Researcher: The target is an antitoxin VbhA domain-containing protein from Planctomycetota, possibly a single domain of it: MSATATPSVLDRMLDPVRDCLTPEVARRILALRADPVTQAKLDEYAEKNAGGTITPAELDEYDAMVQAGNMIAVLQAKARAVVGR

The starting design is a 70-residue minibinder: EKSELKKLIKIAKKLSPEVAEAFIEAAGEYEEDEEELSDEEIEELLEKAKEENPFLAYFLRYKYYRYKRQ

Predicted complex (target, then binder):
């Protein structure tokens, strides 16, 4: 098993955000959820992608939505570190 | 809840090491993964995770489809 790899670029770019977070703000970040409209779109695109019916334009939007979500997920990981959970 | 995050981290280690690293640091836990999740278990976990960890769940589902197609 290799040792811990070099932190990812996204992780390194967002690490300073930890210094901006109070525990109160971190808890609010951890409470963030996708709104129902966004969730429905993500579910639709996931189904179309799995079924092979997703169009190139839809796939571009799906990828963009997923990448934005990834940024939020990493931000939530930083928030967990602040509150210790 | 904590068990869900640990399982999501396990999936992330295979699909997106950079995301896994961020969550391992936050969780304060690292455990060698001896148990493999079946495709059915992964899909079930990612569907259930939409409630508490939607952003990570949708990201990992996207990566999982790409992983399966390689």
């Amino acid at each position: 098993m290799s040792a811990t790899a070099t932190p990812s670029v996204l992780d390194r770019m967002l690490d300073p955000v930890r210094d901006c977070l109070t525990p109160e703000v971190a808890r609010r970040i951890l409470a963030l959820r996708a709104d129902p409209v966004t969730q429905a779109k993500l579910d639709e695109y996931a189904e179309k992608n799995a079924g092979g019916t997703i169009t190139p334009a839809e796939l571009d939007e799906y990828d963009a939505m997923v990448q934005a979500g990834n940024m939020i997920a990493v931000l939530q990981a930083k928030a967990r570190a602040v509150v210790g959970r | 809840e904590k068990s869900e995050l640990k399982k999501l981290i396990k999936i992330a280690k295979k699909l997106s090491p950079e995301v896994a690293e961020a969550f391992i640091e936050a969780a304060g836990e690292y455990e060698e993964d001896e148990e493999e999740l079946s495709d059915e278990e992964i899909e079930e976990l990612l569907e259930k995770a939409k409630e508490e960890n939607p952003f990570l769940a949708y990201f990992l589902r996207y990566k999982y489809y790409r992983y399966k197609r390689q």

Where does it sit?

Modeller: Mostly against the target's helices. On binder helix 4, F55 nestles among target L32, R33, A34, G69, I72 and A73, with Y58, F59, Y62 and Y65 extending an aromatic strip. Binder helix 2 faces a patch of mixed charge: target D11, D15, R18 and K78. All structures and outcomes here are computed, so experiments might show otherwise.

Researcher: Take K to E at positions 13 and 14, E to V at 52 and R to N at 69. The lysines have no lasting contacts, E52 forms a salt bridge with target R33, and R69 grazes target N49. Is this variant favourable?

Modeller: Yes, it is predicted to be favourable and becomes the template. The binder shifts, V52 makes a backbone hydrogen bond to target R80, and N69 bonds to the backbone of target N49. Binder L15 and S16 engage target N70 and D11, while the new glutamates only brush the target. The repositioning may matter more than any single mutation.

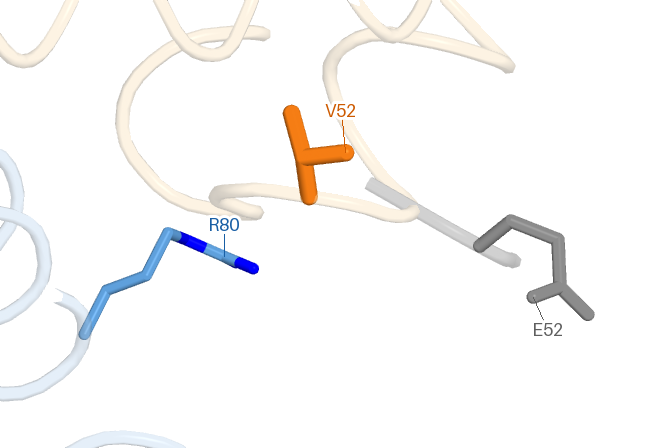
E to V at position 52 near target R80, with the old binder laid onto the new pose, the old side chain gray, the new orange and the target blue. Throughout, dashed lines are the polar contacts of just the one model drawn; the text counts only contacts that most of the models share.

Researcher: Next come E to D at position 18, V to A at 19, A to T at 22 and D to K at 33. E18 pairs with target R18 and K78, V19 and A22 skim the target, and D33 is free. Tighter, looser or the same?

Modeller: Tighter, by prediction, and all four carry forward. D18 keeps both salt bridges, T22 rests on target R80, and L15 and S16 gain target V74. Smaller side chains at 18 and 19 may let helix 2 settle closer.

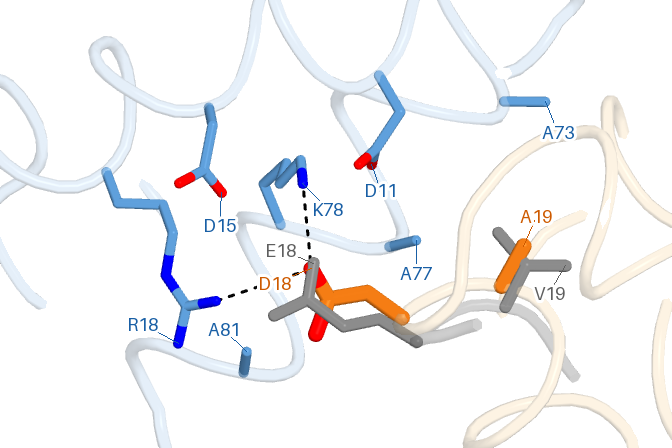
E to D at position 18 and V to A at 19, near target R18, A77 and K78.

Researcher: Consider S to P at position 16, F to Y at 55, L to R at 56 and R to E at 61. S16 hydrogen-bonds to target D11, F55 fills its pocket, L56 grazes target A73, and R61 lies against target A46. Is binding raised, lowered or preserved?

Modeller: Predicted binding is sharply lowered. No reliable placement emerges, so causes are uncertain. Proline removes a hydrogen-bonding hydroxyl, and the added polarity at 55 and 56 may suit that largely nonpolar surface poorly.

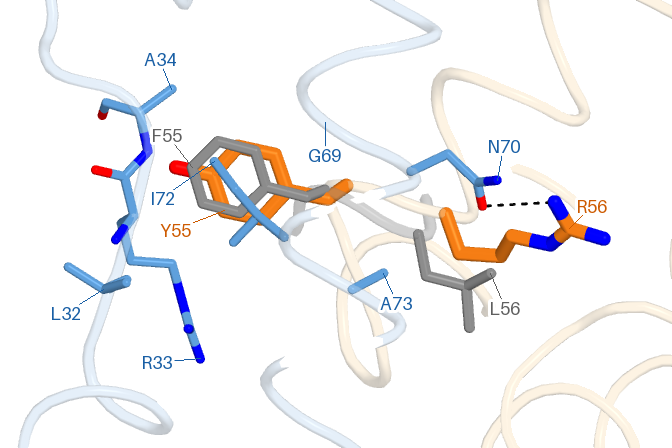
F to Y at position 55 and L to R at 56, near target L32, I72 and A73.

Researcher: What about D to A at position 18, E to D at 25, V to I at 52 and F to L at 59? D18 holds its salt bridges, E25 pairs with target R80, V52 brushes that arginine, and F59 covers target V66 and N70. Favourable?

Modeller: No, strongly unfavourable in the prediction. L59 keeps the same partners and I52 still brushes target R80, but A18 and D25 lose their salt bridges, plausibly loosening helix 2.

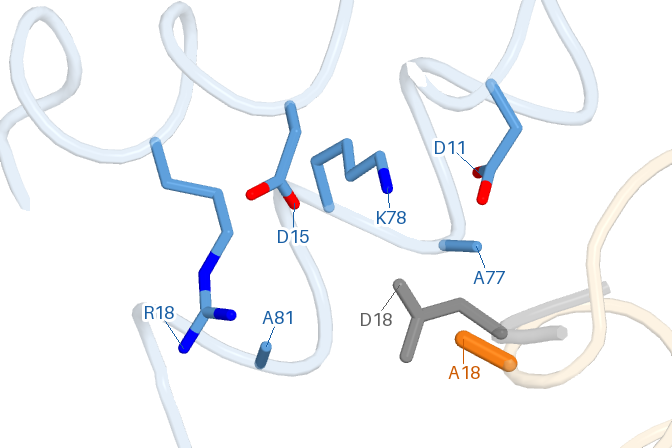
D to A at position 18, near target R18, A77 and K78.

Researcher: Give a verdict on E to R at position 14 and F to Y at 59. E14 shares a backbone hydrogen bond with target S8, and F59 covers target V66 and N70.

Modeller: About the same computed binding, so the template stays. R14 only skims target S8, while Y59 retains both partners, suggesting room for a hydroxyl on this ring.

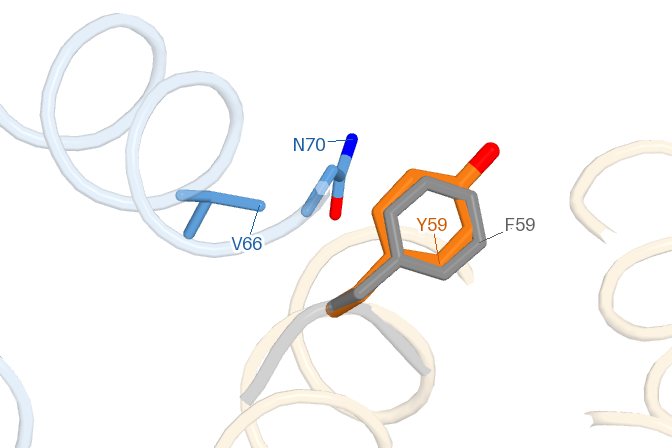
F to Y at position 59, beside target V66 and N70.

Researcher: Try D to Q at position 18 and F to S at 59, replacing the acid that pairs with target R18 and K78 and the ring over target V66. Does binding rise, fall or hold?

Modeller: It is expected to fall. Q18 hydrogen-bonds to target K78 and S59 to target N70, but these bonds probably cannot repay the lost charge pairing and nonpolar contact.

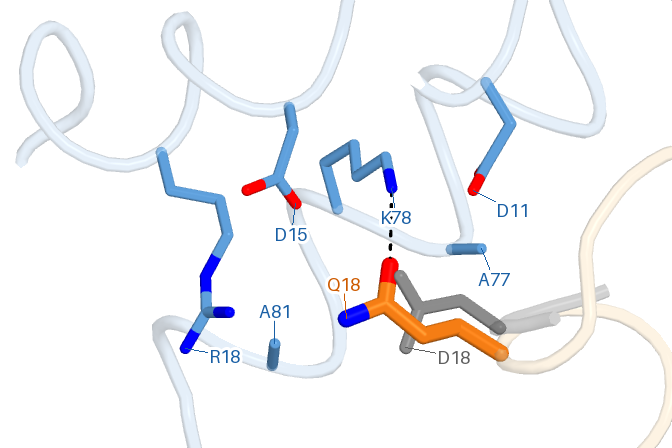
D to Q at position 18, near target R18 and K78.

Researcher: Now E to N at position 25, L to N at 56, and Y to F at 58 and 62. The old residues touch target R80, A73, L42 and D63 respectively, the last through a hydrogen bond. Is that favourable?

Modeller: No, it is modelled as very unfavourable, with no dependable bound arrangement. Losing the hydroxyl at 62 or making position 56 polar could contribute, but the effects cannot be separated.

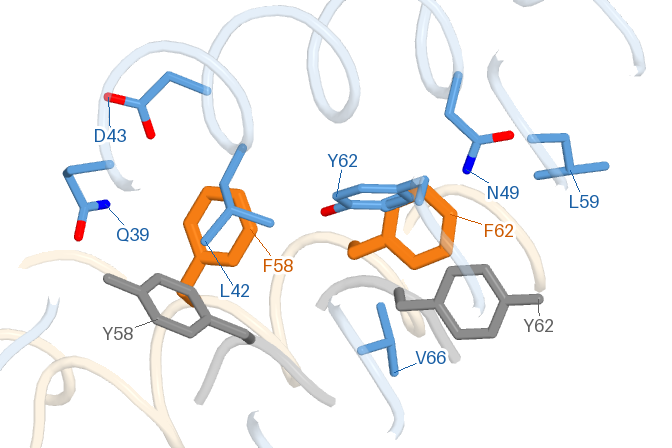
Y to F at positions 62 and 58, near target L42, D43, Y62 and V66.

Researcher: Your verdict on K to M at position 2 and A to V at 26? Neither old residue has a steady target partner.

Modeller: Tighter predicted binding, making this the template. Neither new residue holds a target contact either, though binder P17 now meets target P7. That contact also appears in variants that fare worse, so the interface does not explain the gain.

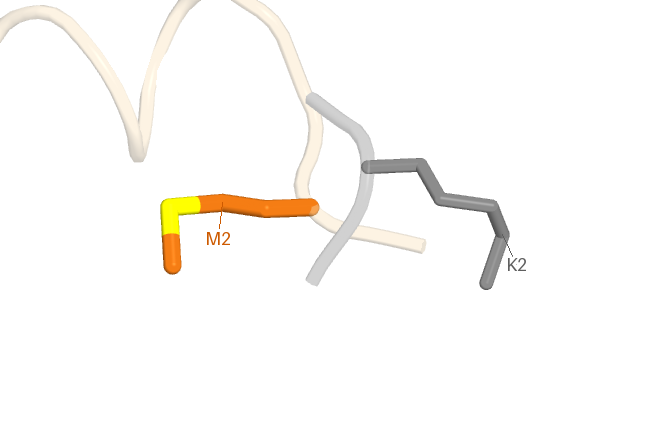
K to M at position 2, with no target residue near enough to draw.

Researcher: Take E to L at position 13, E to F at 25, Y to F at 65 and N to A at 69. Their present target partners are A5, R80, A50 and the N49 backbone. Is binding raised, lowered or preserved?

Modeller: Roughly preserved in the prediction, and the template is unchanged. F25 lies against target R80 and F65 keeps target A50, while L13 and A69 lose contact. The ring at 25 may compensate for the missing salt bridge.

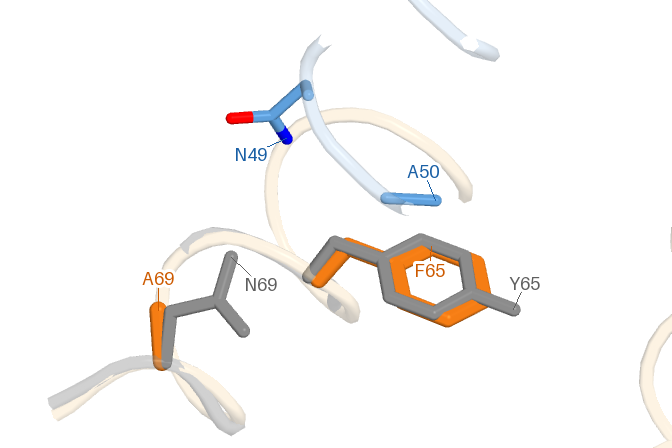
Y to F at position 65 and N to A at 69, beside target N49 and A50.

Researcher: Next are D to V at position 18, E to D at 51, L to Y at 56 and Y to W at 62. D18 has its salt bridges, E51 a backbone bond to target R33, and L56 a light touch on target A73. Binder Y62 contacts target Y62, D63 and V66. Favourable?

Modeller: No, computed binding is much weaker. W62 still hydrogen-bonds to target D63, but V18 and D51 disengage, and binder S16 and T22 lose packing. A weakened hold around helix 2 is a plausible cause.

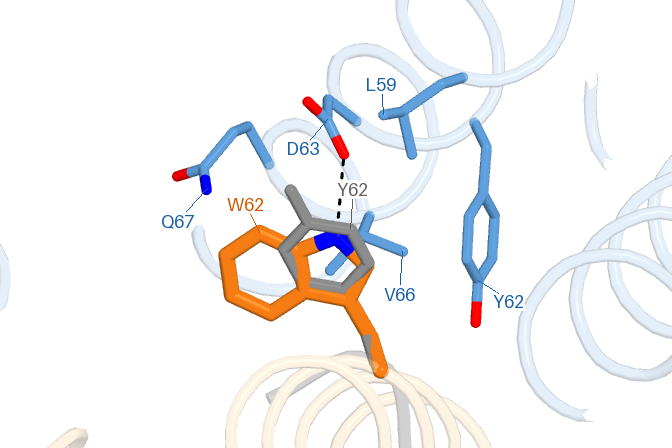
Y to W at position 62, near target Y62, D63 and V66.

Researcher: And V to W at position 52 with Y to V at 62? V52 rests on target R80, and binder Y62 hydrogen-bonds to target D63. Tighter, looser or the same?

Modeller: Far looser, as modelled. W52 keeps target R80, and V62 still touches target Y62 and V66 but loses D63, which binder R66 picks up in a salt bridge. Valine probably cannot replace the ring and hydroxyl, though the bulky tryptophan may share the blame.

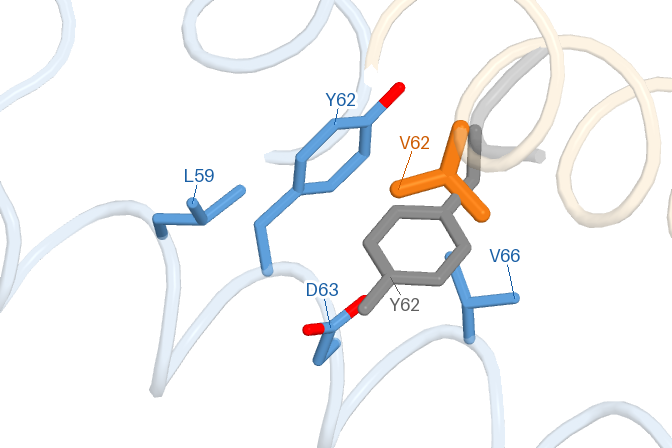
Y to V at position 62, near target L59, Y62, D63 and V66.

Researcher: Consider L to N at position 15, T to M at 22, F to V at 55 and F to Q at 59. L15 lies on target N70 and V74, T22 on target R80, F55 in its pocket and F59 over target V66. What happens to binding?

Modeller: It is predicted to drop steeply, and the binder cannot be placed with confidence. Shrinking or making polar three hydrophobic side chains likely removes too much buried surface.

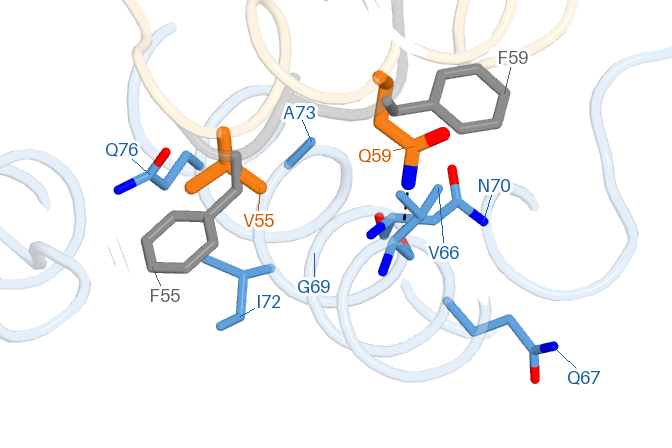
F to V at position 55 and F to Q at 59, near target V66, N70, I72 and A73.

Researcher: What of D to K at position 18, P to V at 54, Y to N at 58 and R to M at 61? D18 pairs with target R18 and K78, and the others touch target R33, L42 and A46 respectively. Favourable?

Modeller: No, the prediction is unfavourable. K18 rests on target A77 and A81 without salt bridges, V54 keeps target R33, N58 trades target L42 for a hydrogen bond to Q39, and M61 makes only glancing contacts. Charge reversal and thinner packing may both cost.

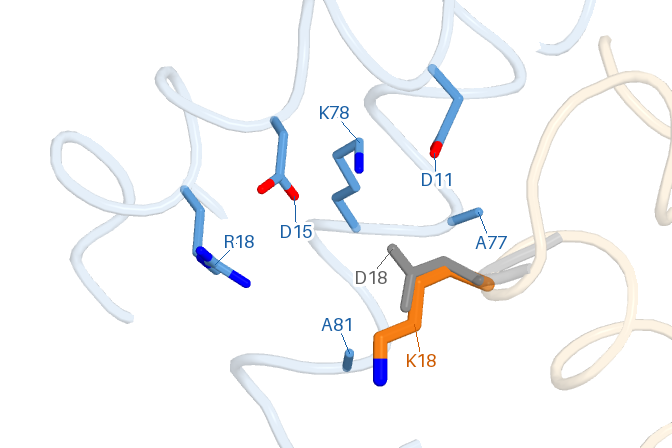
D to K at position 18, near target R18, A77, K78 and A81.

Researcher: Give a verdict on A to I at position 19, F to M at 59, R to H at 61 and N to P at 69. A19 grazes target A77, F59 covers target V66 and N70, R61 meets target A46, and N69 bonds to target N49.

Modeller: Much looser, by computation. I19 gains target A73 and V74 and H61 keeps target A46, but M59 loses target N70 and P69 loses its bond. Proline may disturb helix 4, and isoleucine may crowd helix 2.

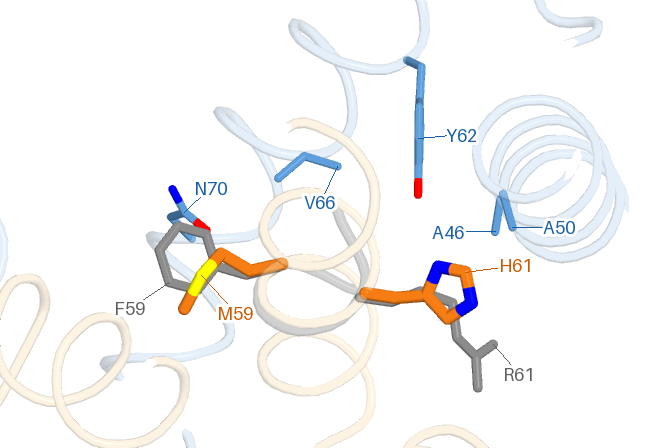
R to H at position 61 and F to M at 59, near target A46, V66 and N70.

Researcher: Try E to I at position 13, P to V at 17, R to V at 61 and Y to N at 65, which currently touch target A5, P7, A46 and A50. Does binding rise, fall or hold?

Modeller: Predicted binding falls greatly. All four replacements merely skim the target, and binder D18 loses its bridge to target R18. Several small packing losses probably add up.

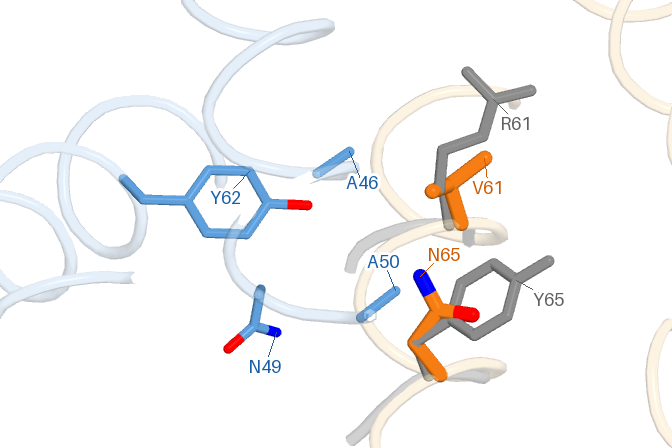
Y to N at position 65 and R to V at 61, near target A46 and A50.

Researcher: Now T to I at position 22, E to R at 51, N to Q at 53 and R to Y at 61. T22, E51 and R61 contact target R80, R33 and A46, while N53 hydrogen-bonds to the backbone of target A73. Is this favourable?

Modeller: No, it is expected to be unfavourable. I22 adds target A77 and binder Y58 gains target D43, but R51 and Q53 lose the hydrogen bonds and Y61 makes little contact. Glutamine may be too long for the bond asparagine makes.

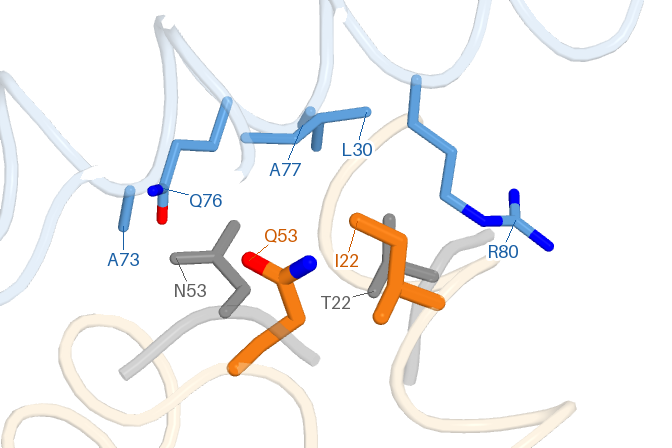
N to Q at position 53 and T to I at 22, near target A73, Q76, A77 and R80.

Researcher: Take E to L at position 13, L to I at 15, F to V at 55 and Y to K at 65. E13 touches target A5, L15 target N70 and V74, F55 its pocket, and Y65 target A50. Tighter, looser or the same?

Modeller: Far looser in the prediction, with no trustworthy placement. Valine may underfill the pocket. Every variant altering F55 ends this way, though each carries other mutations.

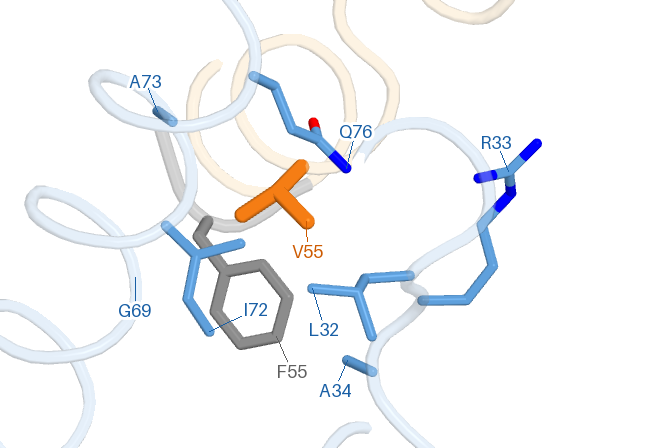
F to V at position 55, among target L32, R33, I72 and A73.

Researcher: Which design is best overall?

Modeller: The template carrying M2, E13, E14, D18, A19, T22, V26, K33, V52 and N69, which has a confident modelled interface and is predicted to bind far better than the start: EMSELKKLIKIAEELSPDAAETFIEVAGEYEEKEEELSDEEIEELLEKAKEVNPFLAYFLRYKYYRYKNQ

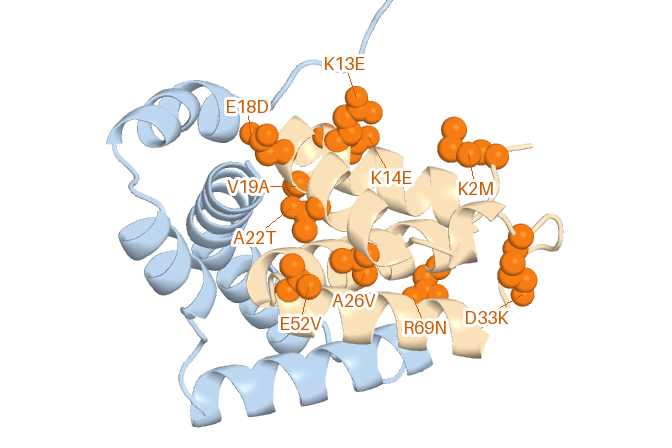
The final complex, with the target pale blue, the binder pale orange and side chains that differ from the start as orange spheres.

Researcher: What does this target want from a binder?

Modeller: The mutations come in groups, so individual roles are inferred. On binder helix 4, the predictions favour phenylalanine at 55 for the pocket by target I72 and A73, phenylalanine or tyrosine at 59 and 65, and tyrosine at 62 to combine packing with a hydrogen bond to target D63. They also favour keeping binder N53, Y58 and R61.

Around binder helices 1 and 2, they favour leucine at 15 against target V74, serine at 16 for target D11, a short acid at 18 for target R18 and K78, a small residue at 19, and threonine at 22 against target R80. Positions 13, 14, 25 and 69 tolerate some substitutions. The predictions argue against removing the negative charge at 18, putting proline in helix 4, or trading that helix's interface rings for smaller or more polar side chains.